# Nanobody contacts on a response regulator domain

This site on a response regulatory domain-containing protein poses a problem of mixed chemistry. Exposed methionine, leucine, valine and isoleucine side chains lie among several acids and an arginine, spread over two helices and the strand between them. A binder has to cover nonpolar surface while accommodating the charges beside it.

Target sequence: MTQASILLVEDEALIRMMLVQMVEELGHTVIAEAASVDDGRSVAQIEGYDLAILDINLDGMSVRPVAEAVRSRGLPFFFLSGYGSSGVPHGFEGTPVLAKPCTLDRLKDTIDAVLPNGKT

Starting nanobody (VHH) sequence: QVQLVESGGGLVQPGGSLRLSCAASGFNFEYMMMNWVRQPPGKGLEWVSDISFFSGHTTYVDSVEGRFTIIRDNDKKMVYLQMTSLKTEDTAVYYCAKDFGRGLGDLLDHEGQGTQVTVSS

This is the structural model for those sequences.
Amino acid sequence: MTQASILLVEDEALIRMMLVQMVEELGHTVIAEAASVDDGRSVAQIEGYDLAILDINLDGMSVRPVAEAVRSRGLPFFFLSGYGSSGVPHGFEGTPVLAKPCTLDRLKDTIDAVLPNGKT
Amino acid sequence: QVQLVESGGGLVQPGGSLRLSCAASGFNFEYMMMNWVRQPPGKGLEWVSDISFFSGHTTYVDSVEGRFTIIRDNDKKMVYLQMTSLKTEDTAVYYCAKDFGRGLGDLLDHEGQGTQVTVSS
Repeated sequence: MTQASILLVEDEALIRMMLVQMVEELGHTVIAEAASVDDGRSVAQIEGYDLAILDINLDGMSVRPVAEAVRSRGLPFFFLSGYGSSGVPHGFEGTPVLAKPCTLDRLKDTIDAVLPNGKT
Repeated sequence: QVQLVESGGGLVQPGGSLRLSCAASGFNFEYMMMNWVRQPPGKGLEWVSDISFFSGHTTYVDSVEGRFTIIRDNDKKMVYLQMTSLKTEDTAVYYCAKDFGRGLGDLLDHEGQGTQVTVSS
């Protein structure tokens, strides 16, 4: 299992902390976090993350501007949803979605599915 | 290793003010959300507030909103909690945290014992 550096964008503090714990339990590292669209756009531009985990709804606002920033850099990402499939931002209908709350196994499978197959 | 060292607690009367400090080291403080949590007597941990790295965007639990202010100094790797209009229900040990979900009993992200705030007439 290759360790990945992860950007996490989630507005609910307890959910965000739980996800950081789960990601690190899987052997990955959260290197950046945001709880709003504006901060999410800023953290999406930093160097050194391998994938982004993006909550679809950030305090009633769409995560789409953050997803566009990550996509423009050619980096993988997936969405978190409390609503199931209908909340996916326009233009991102093929992007994986992980329902909240999630199990460690489902989080692992989703991360593994979006990361490029590791060489090394 | 992650180290978070809290200070600034004390005994105050209702309506009083305190400023808590947290010195952070041993992790990448940049780009991480920082939190205050508290443990009232005989109760579990309660999340209090968080603050983001870039904009300083803050959120608070409803019971402290308007009375507490979380502040970070990214250059000094410090987090503060400015508390005003303190109430007896604010009595607790206060901890700063980057990872609340690991719990104090399972895996600790800090070596500090927290800082005690006691609000009593």

All structures and outcomes here are computed, and none has been tested experimentally. Residues are numbered sequentially along each chain, not by an antibody scheme. Each variant is made from and compared with the baseline, the best design so far.

## CDR2 and the helix around target D39

Problem: Binder F54, in CDR2, rests against target S42, V43 and I46. What is the predicted effect of F54→N on binding?

Solution: Strongly positive, and this variant becomes the baseline. N54 hydrogen-bonds to target D39, while binder S55 loses its bonds to that acid. Binder F53 now meets target D39 and V43, and binder D99 reaches target V20. A small amide probably suits the acidic neighborhood and lets the adjacent ring settle onto the helix.

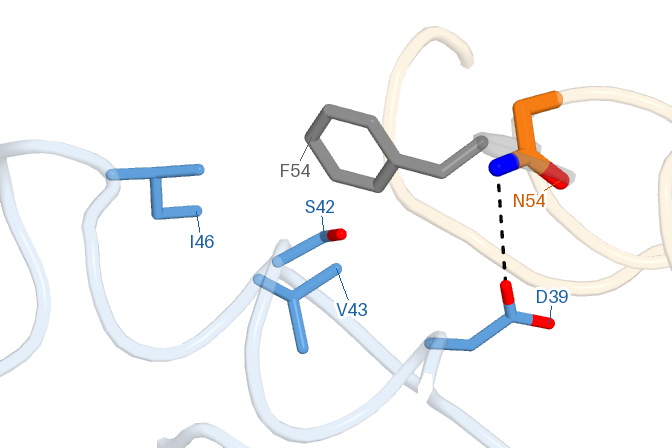
Binder F54→N beside target D39, S42, V43 and I46, with the old side chain gray, the new one orange and target residues blue. Dashes in these pictures mark polar contacts in a single prediction; the text follows the consensus of the predictions, so the two can differ.

Problem: Binder N54 now hydrogen-bonds to target D39. What is the expected affinity change for N54→Y?

Solution: A large decrease, so N54 stays. The variant cannot be placed reliably on the target, leaving its contacts unknown. Both phenylalanine and tyrosine fare much worse than asparagine, which suggests that a bulky ring fits poorly here even when it carries a hydroxyl.

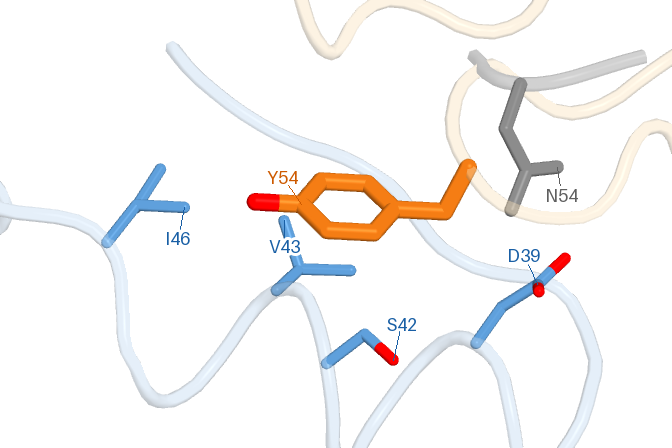
Binder N54→Y with target D39, S42, V43 and I46.

## CDR1 and the framework

Problem: Binder N35, in CDR1, touches target M17. Compare the N35→I variant with the baseline: which is predicted to bind more tightly?

Solution: The baseline, by far. No dependable complex emerges for the variant. Isoleucine might seem a natural partner for methionine, but its branched shape may crowd this spot, or the asparagine's polar group may support the nanobody's own structure.

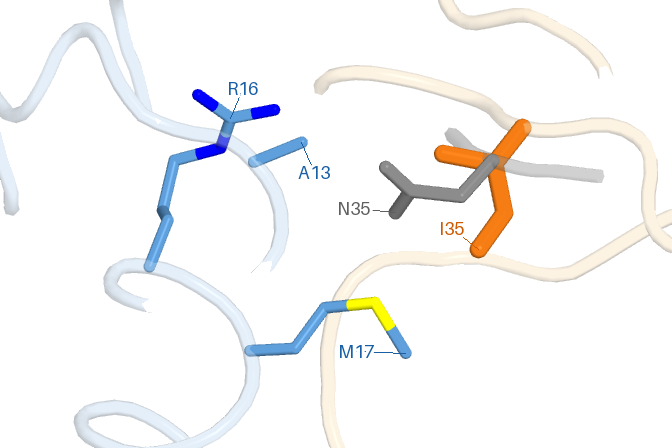
Binder N35→I with target A13, R16 and M17.

Problem: Binder D109, in the framework, has no lasting contact with the target. What is the predicted effect of D109→G on binding?

Solution: Positive, and G109 joins the baseline. Glycine makes no consistent target contact either, so the contacts do not explain the gain. Removing a negative charge may help against an acidic target, or a freer backbone may help the nearby CDR3 settle.

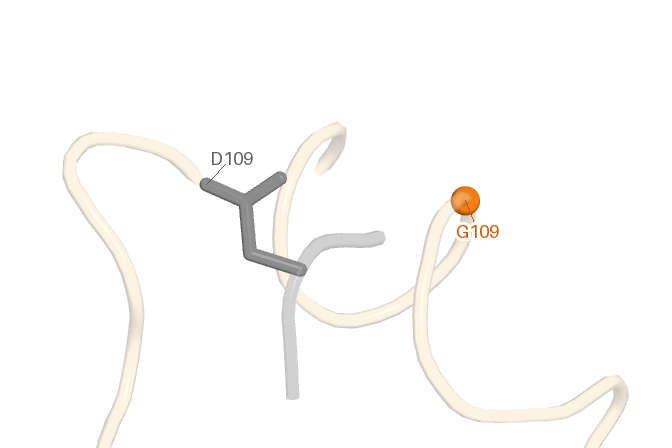
Binder D109→G, with the old binder laid onto the new pose and no target residue close enough to draw.

Problem: In CDR1, binder Y31 lies against target A32 and I46 and forms a backbone-to-backbone hydrogen bond with target E33. Binder M32 touches target V30, I31 and E33. What is the expected affinity change for Y31→W + M32→Y?

Solution: A large decrease, and neither mutation is kept. The variant's placement is uncertain. Two enlarged side chains may prevent the close approach that backbone pairing requires, though neither can be blamed individually.

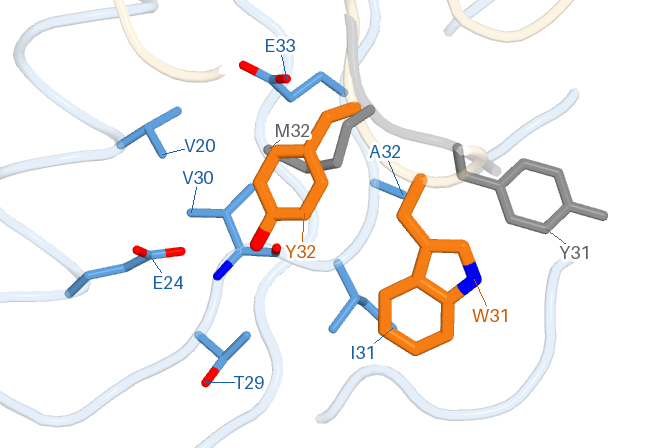
Binder Y31→W + M32→Y laid onto the earlier design's pose, with target V20, E24 and T29 through E33.

Problem: In the baseline carrying G109, binder N35 still touches target M17. Which is predicted to bind more tightly, this baseline or its N35→I variant?

Solution: The baseline, again by a wide margin, and again the variant has no trustworthy binding geometry. The same result with either aspartate or glycine at binder position 109 suggests that the difficulty belongs to isoleucine at position 35.

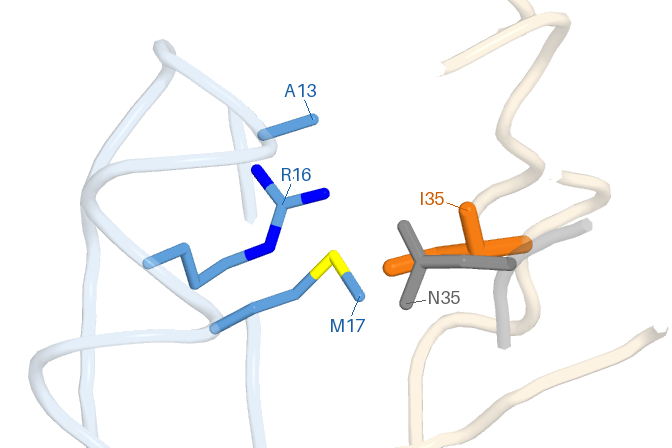
Binder N35→I beside target A13, R16 and M17.

Problem: Binder N28, in CDR1, contacts target I31, while framework L107 has no persistent target contact. What is the predicted effect of N28→P + L107→T on binding?

Solution: Positive, and both mutations enter the baseline. P28 keeps the contact with target I31 and adds target T29, whereas T107 still has no regular partner. Proline may steady the loop while offering a small nonpolar surface, and threonine may suit solvent better than leucine. Their separate contributions are unknown.

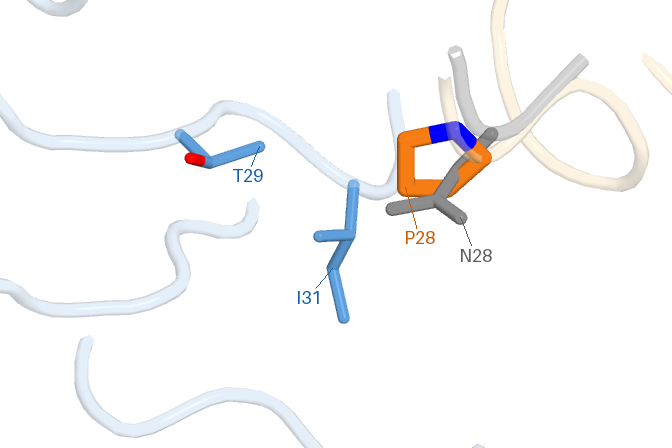
Binder N28→P with target T29 and I31.

## Around target R16 and the neighboring strand

Problem: Binder D50, in CDR2, forms a salt bridge with target R16. What is the expected affinity change for D50→A?

Solution: A large decrease, so D50 stays. No convincing bound arrangement is found. Alanine cannot pair with arginine, and covering that positive charge without a compensating acid is probably costly.

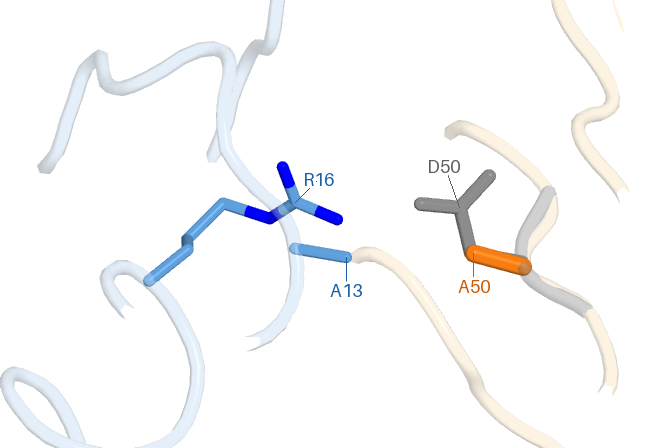
Binder D50→A laid onto the earlier design's pose, with target A13 and R16.

Problem: Binder D50 pairs with target R16, and binder F100, in CDR3, covers target L14, M17 and M18. Compare D50→E + F100→N with the baseline: which is predicted to bind more tightly?

Solution: The baseline, by a long way. E50 preserves the salt bridge, but N100 sits by target V20 and E24, hydrogen-bonding to the latter. Binder N54 gains a hydrogen bond to target D39, and binder D99 meets target M17. Meanwhile, binder P28, M33 and W47 lose touch with target T29, A34 and L14, respectively. Taking the ring off its hydrophobic patch is a plausible cause, although the longer acid could also shift the interface.

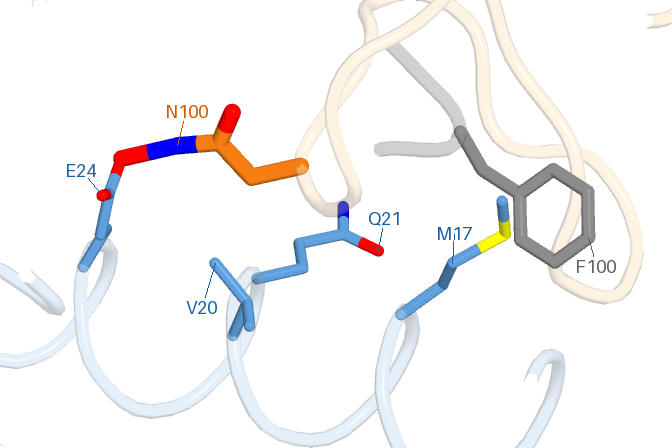
Binder F100→N, with the old binder laid onto the new pose, beside target M17, V20, Q21 and E24.

Problem: Binder M33, in CDR1, contacts target R16, E33, A34 and A35, with a backbone hydrogen bond to E33. What is the predicted effect of M33→F on binding?

Solution: Neutral, so the baseline keeps M33. F33 retains the same partners and hydrogen bond. Binder N54 bonds to target D39 and binder H57 touches target A35, while binder F100 gains a backbone hydrogen bond with target M17 but loses target M18. Either large nonpolar side chain seems able to fill this space.

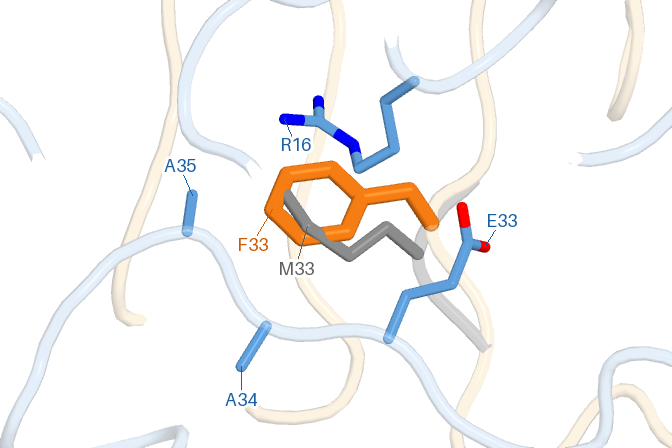
Binder M33→F with target R16, E33, A34 and A35.

Problem: Binder M32 lies along target V30 through E33, and binder M33 spans target R16 and E33 through A35. What is the expected affinity change for M32→R + M33→A?

Solution: A decrease, and the baseline stands. R32 forms salt bridges with target E24 and E33 and a hydrogen bond to the backbone of target V30. A33 keeps its backbone hydrogen bond but touches only target E33. Binder N54, F100 and L108 gain contacts with target D39, Q21 and L14, respectively. Lost packing at binder position 33 may outweigh these additions, but the arginine could carry its own cost in shedding water.

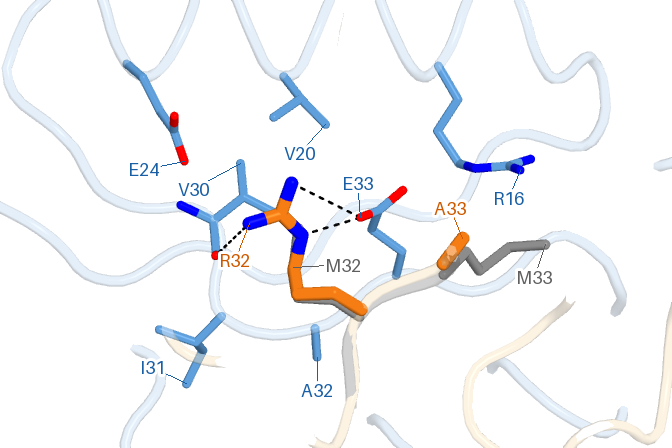
Binder M32→R + M33→A with target R16, V20, E24 and V30 through E33.

## CDR3 and the aromatic contacts

Problem: Binder K98, in CDR3, forms a salt bridge with target E24. Which is predicted to bind more tightly, the K98→Y variant or the baseline?

Solution: The baseline, by a large margin. The variant's position on the target is unresolved. Tyrosine removes the positive charge and puts a rigid ring in place of a flexible chain, probably leaving target E24 uncompensated near binder D99.

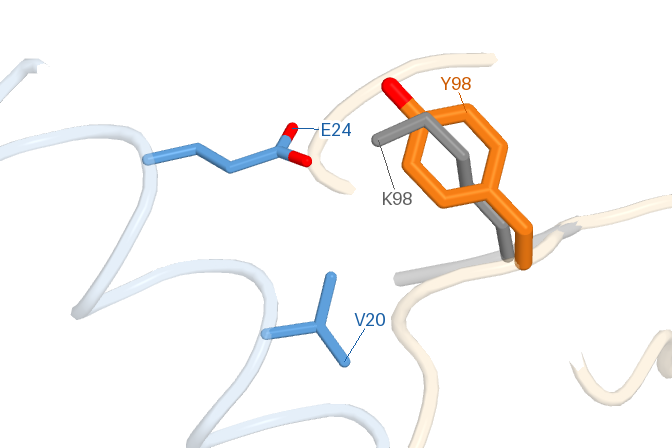
Binder K98→Y laid onto the earlier design's pose, with target V20 and E24.

Problem: Binder Y31, in CDR1, touches target A32 and I46 and pairs its backbone with that of target E33. What is the predicted effect of Y31→A on binding?

Solution: Strongly negative, so Y31 stays. There is no reliable complex to inspect. Alanine could in principle make the same backbone bond, so the loss suggests that the side chain matters, perhaps by covering target I46 and holding the loop in register.

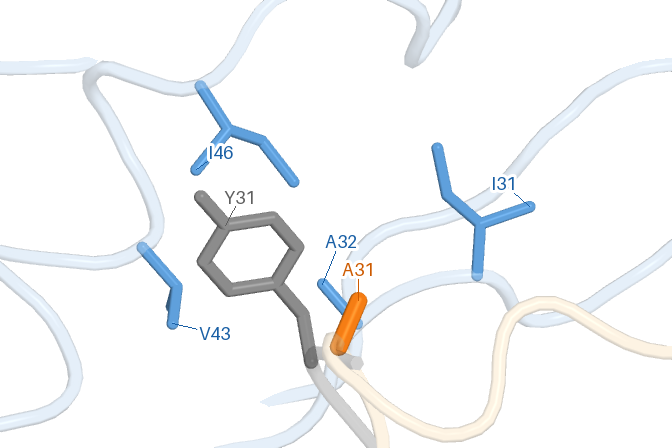
Binder Y31→A laid onto the earlier design's pose, with target I31, A32, V43 and I46.

Problem: Binder F100, in CDR3, sits over target L14, M17 and M18. What is the expected affinity change for F100→V?

Solution: A large decrease, and F100 is retained. The variant finds no well-defined binding mode. Valine is nonpolar but probably too short to span a patch where a broad ring can meet the leucine and both methionines.

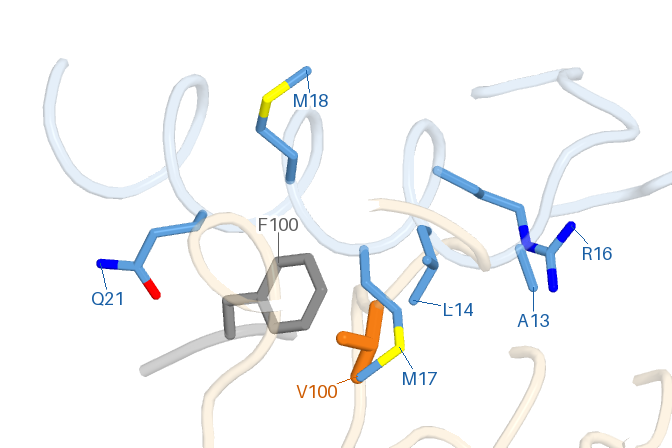
Binder F100→V laid onto the earlier design's pose, with target A13, L14, R16, M17, M18 and Q21.

Problem: Binder F53, in CDR2, leans on target D39 and V43. Binder D99, in CDR3, touches target V20 and Q21, close to the like charge of target E24. Compare F53→R + D99→G with the baseline: which is predicted to bind more tightly?

Solution: The baseline, by far, and the variant's contacts cannot be assigned with confidence. Both mutations look electrostatically sensible, yet arginine may sacrifice nonpolar contact with target V43, and glycine may loosen CDR3. Either or both could be responsible.

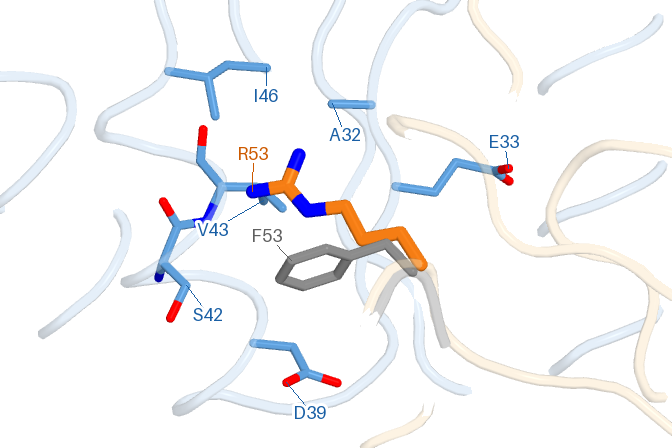
Binder F53→R laid onto the earlier design's pose, with target A32, E33, D39, S42, V43 and I46.

## The interface as a whole

The best design carries N28→P + F54→N + L107→T + D109→G. It ranks far above the starting nanobody, and its interface is predicted with confidence.

Its sequence: QVQLVESGGGLVQPGGSLRLSCAASGFPFEYMMMNWVRQPPGKGLEWVSDISFNSGHTTYVDSVEGRFTIIRDNDKKMVYLQMTSLKTEDTAVYYCAKDFGRGLGDTLGHEGQGTQVTVSS

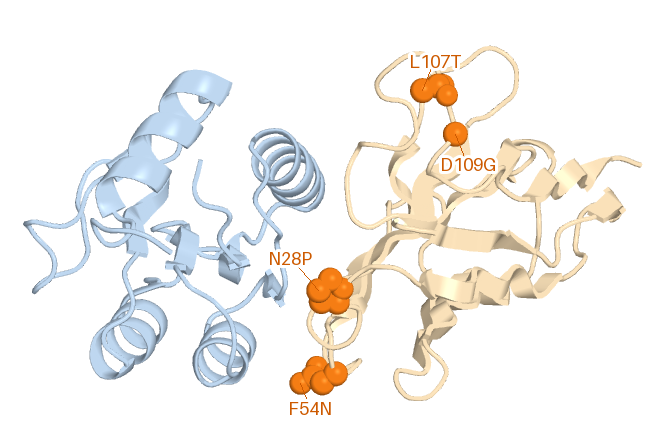
The whole final complex, with the target pale blue, the binder pale orange and side chains that differ from the start as orange spheres.

Along the target helix bearing M17, the predictions favor a broad aromatic ring at binder position 100, accompanied by matched charges: binder D50 for target R16 and binder K98 for target E24. They also prefer asparagine to isoleucine at binder position 35.

Along the target strand, they favor a CDR1 that hydrogen-bonds through its backbone to target E33, with tyrosine at binder position 31 and methionine or phenylalanine at 33. Binder M32 and F53 are reasonable to retain, though each is replaced only alongside another mutation.

Near target D39, they prefer a small polar residue at binder position 54. Size may matter more than a particular bond, since in the best design it is binder H57 that hydrogen-bonds to that acid. Binder G109 is also favored, as are P28 and T107 taken together.

On the binder, the predictions argue against an aromatic ring at 54, shrinking Y31 or F100, enlarging positions 31 and 32 together, removing the charge at 50 or 98, and giving up nonpolar packing in exchange for extra polar contacts.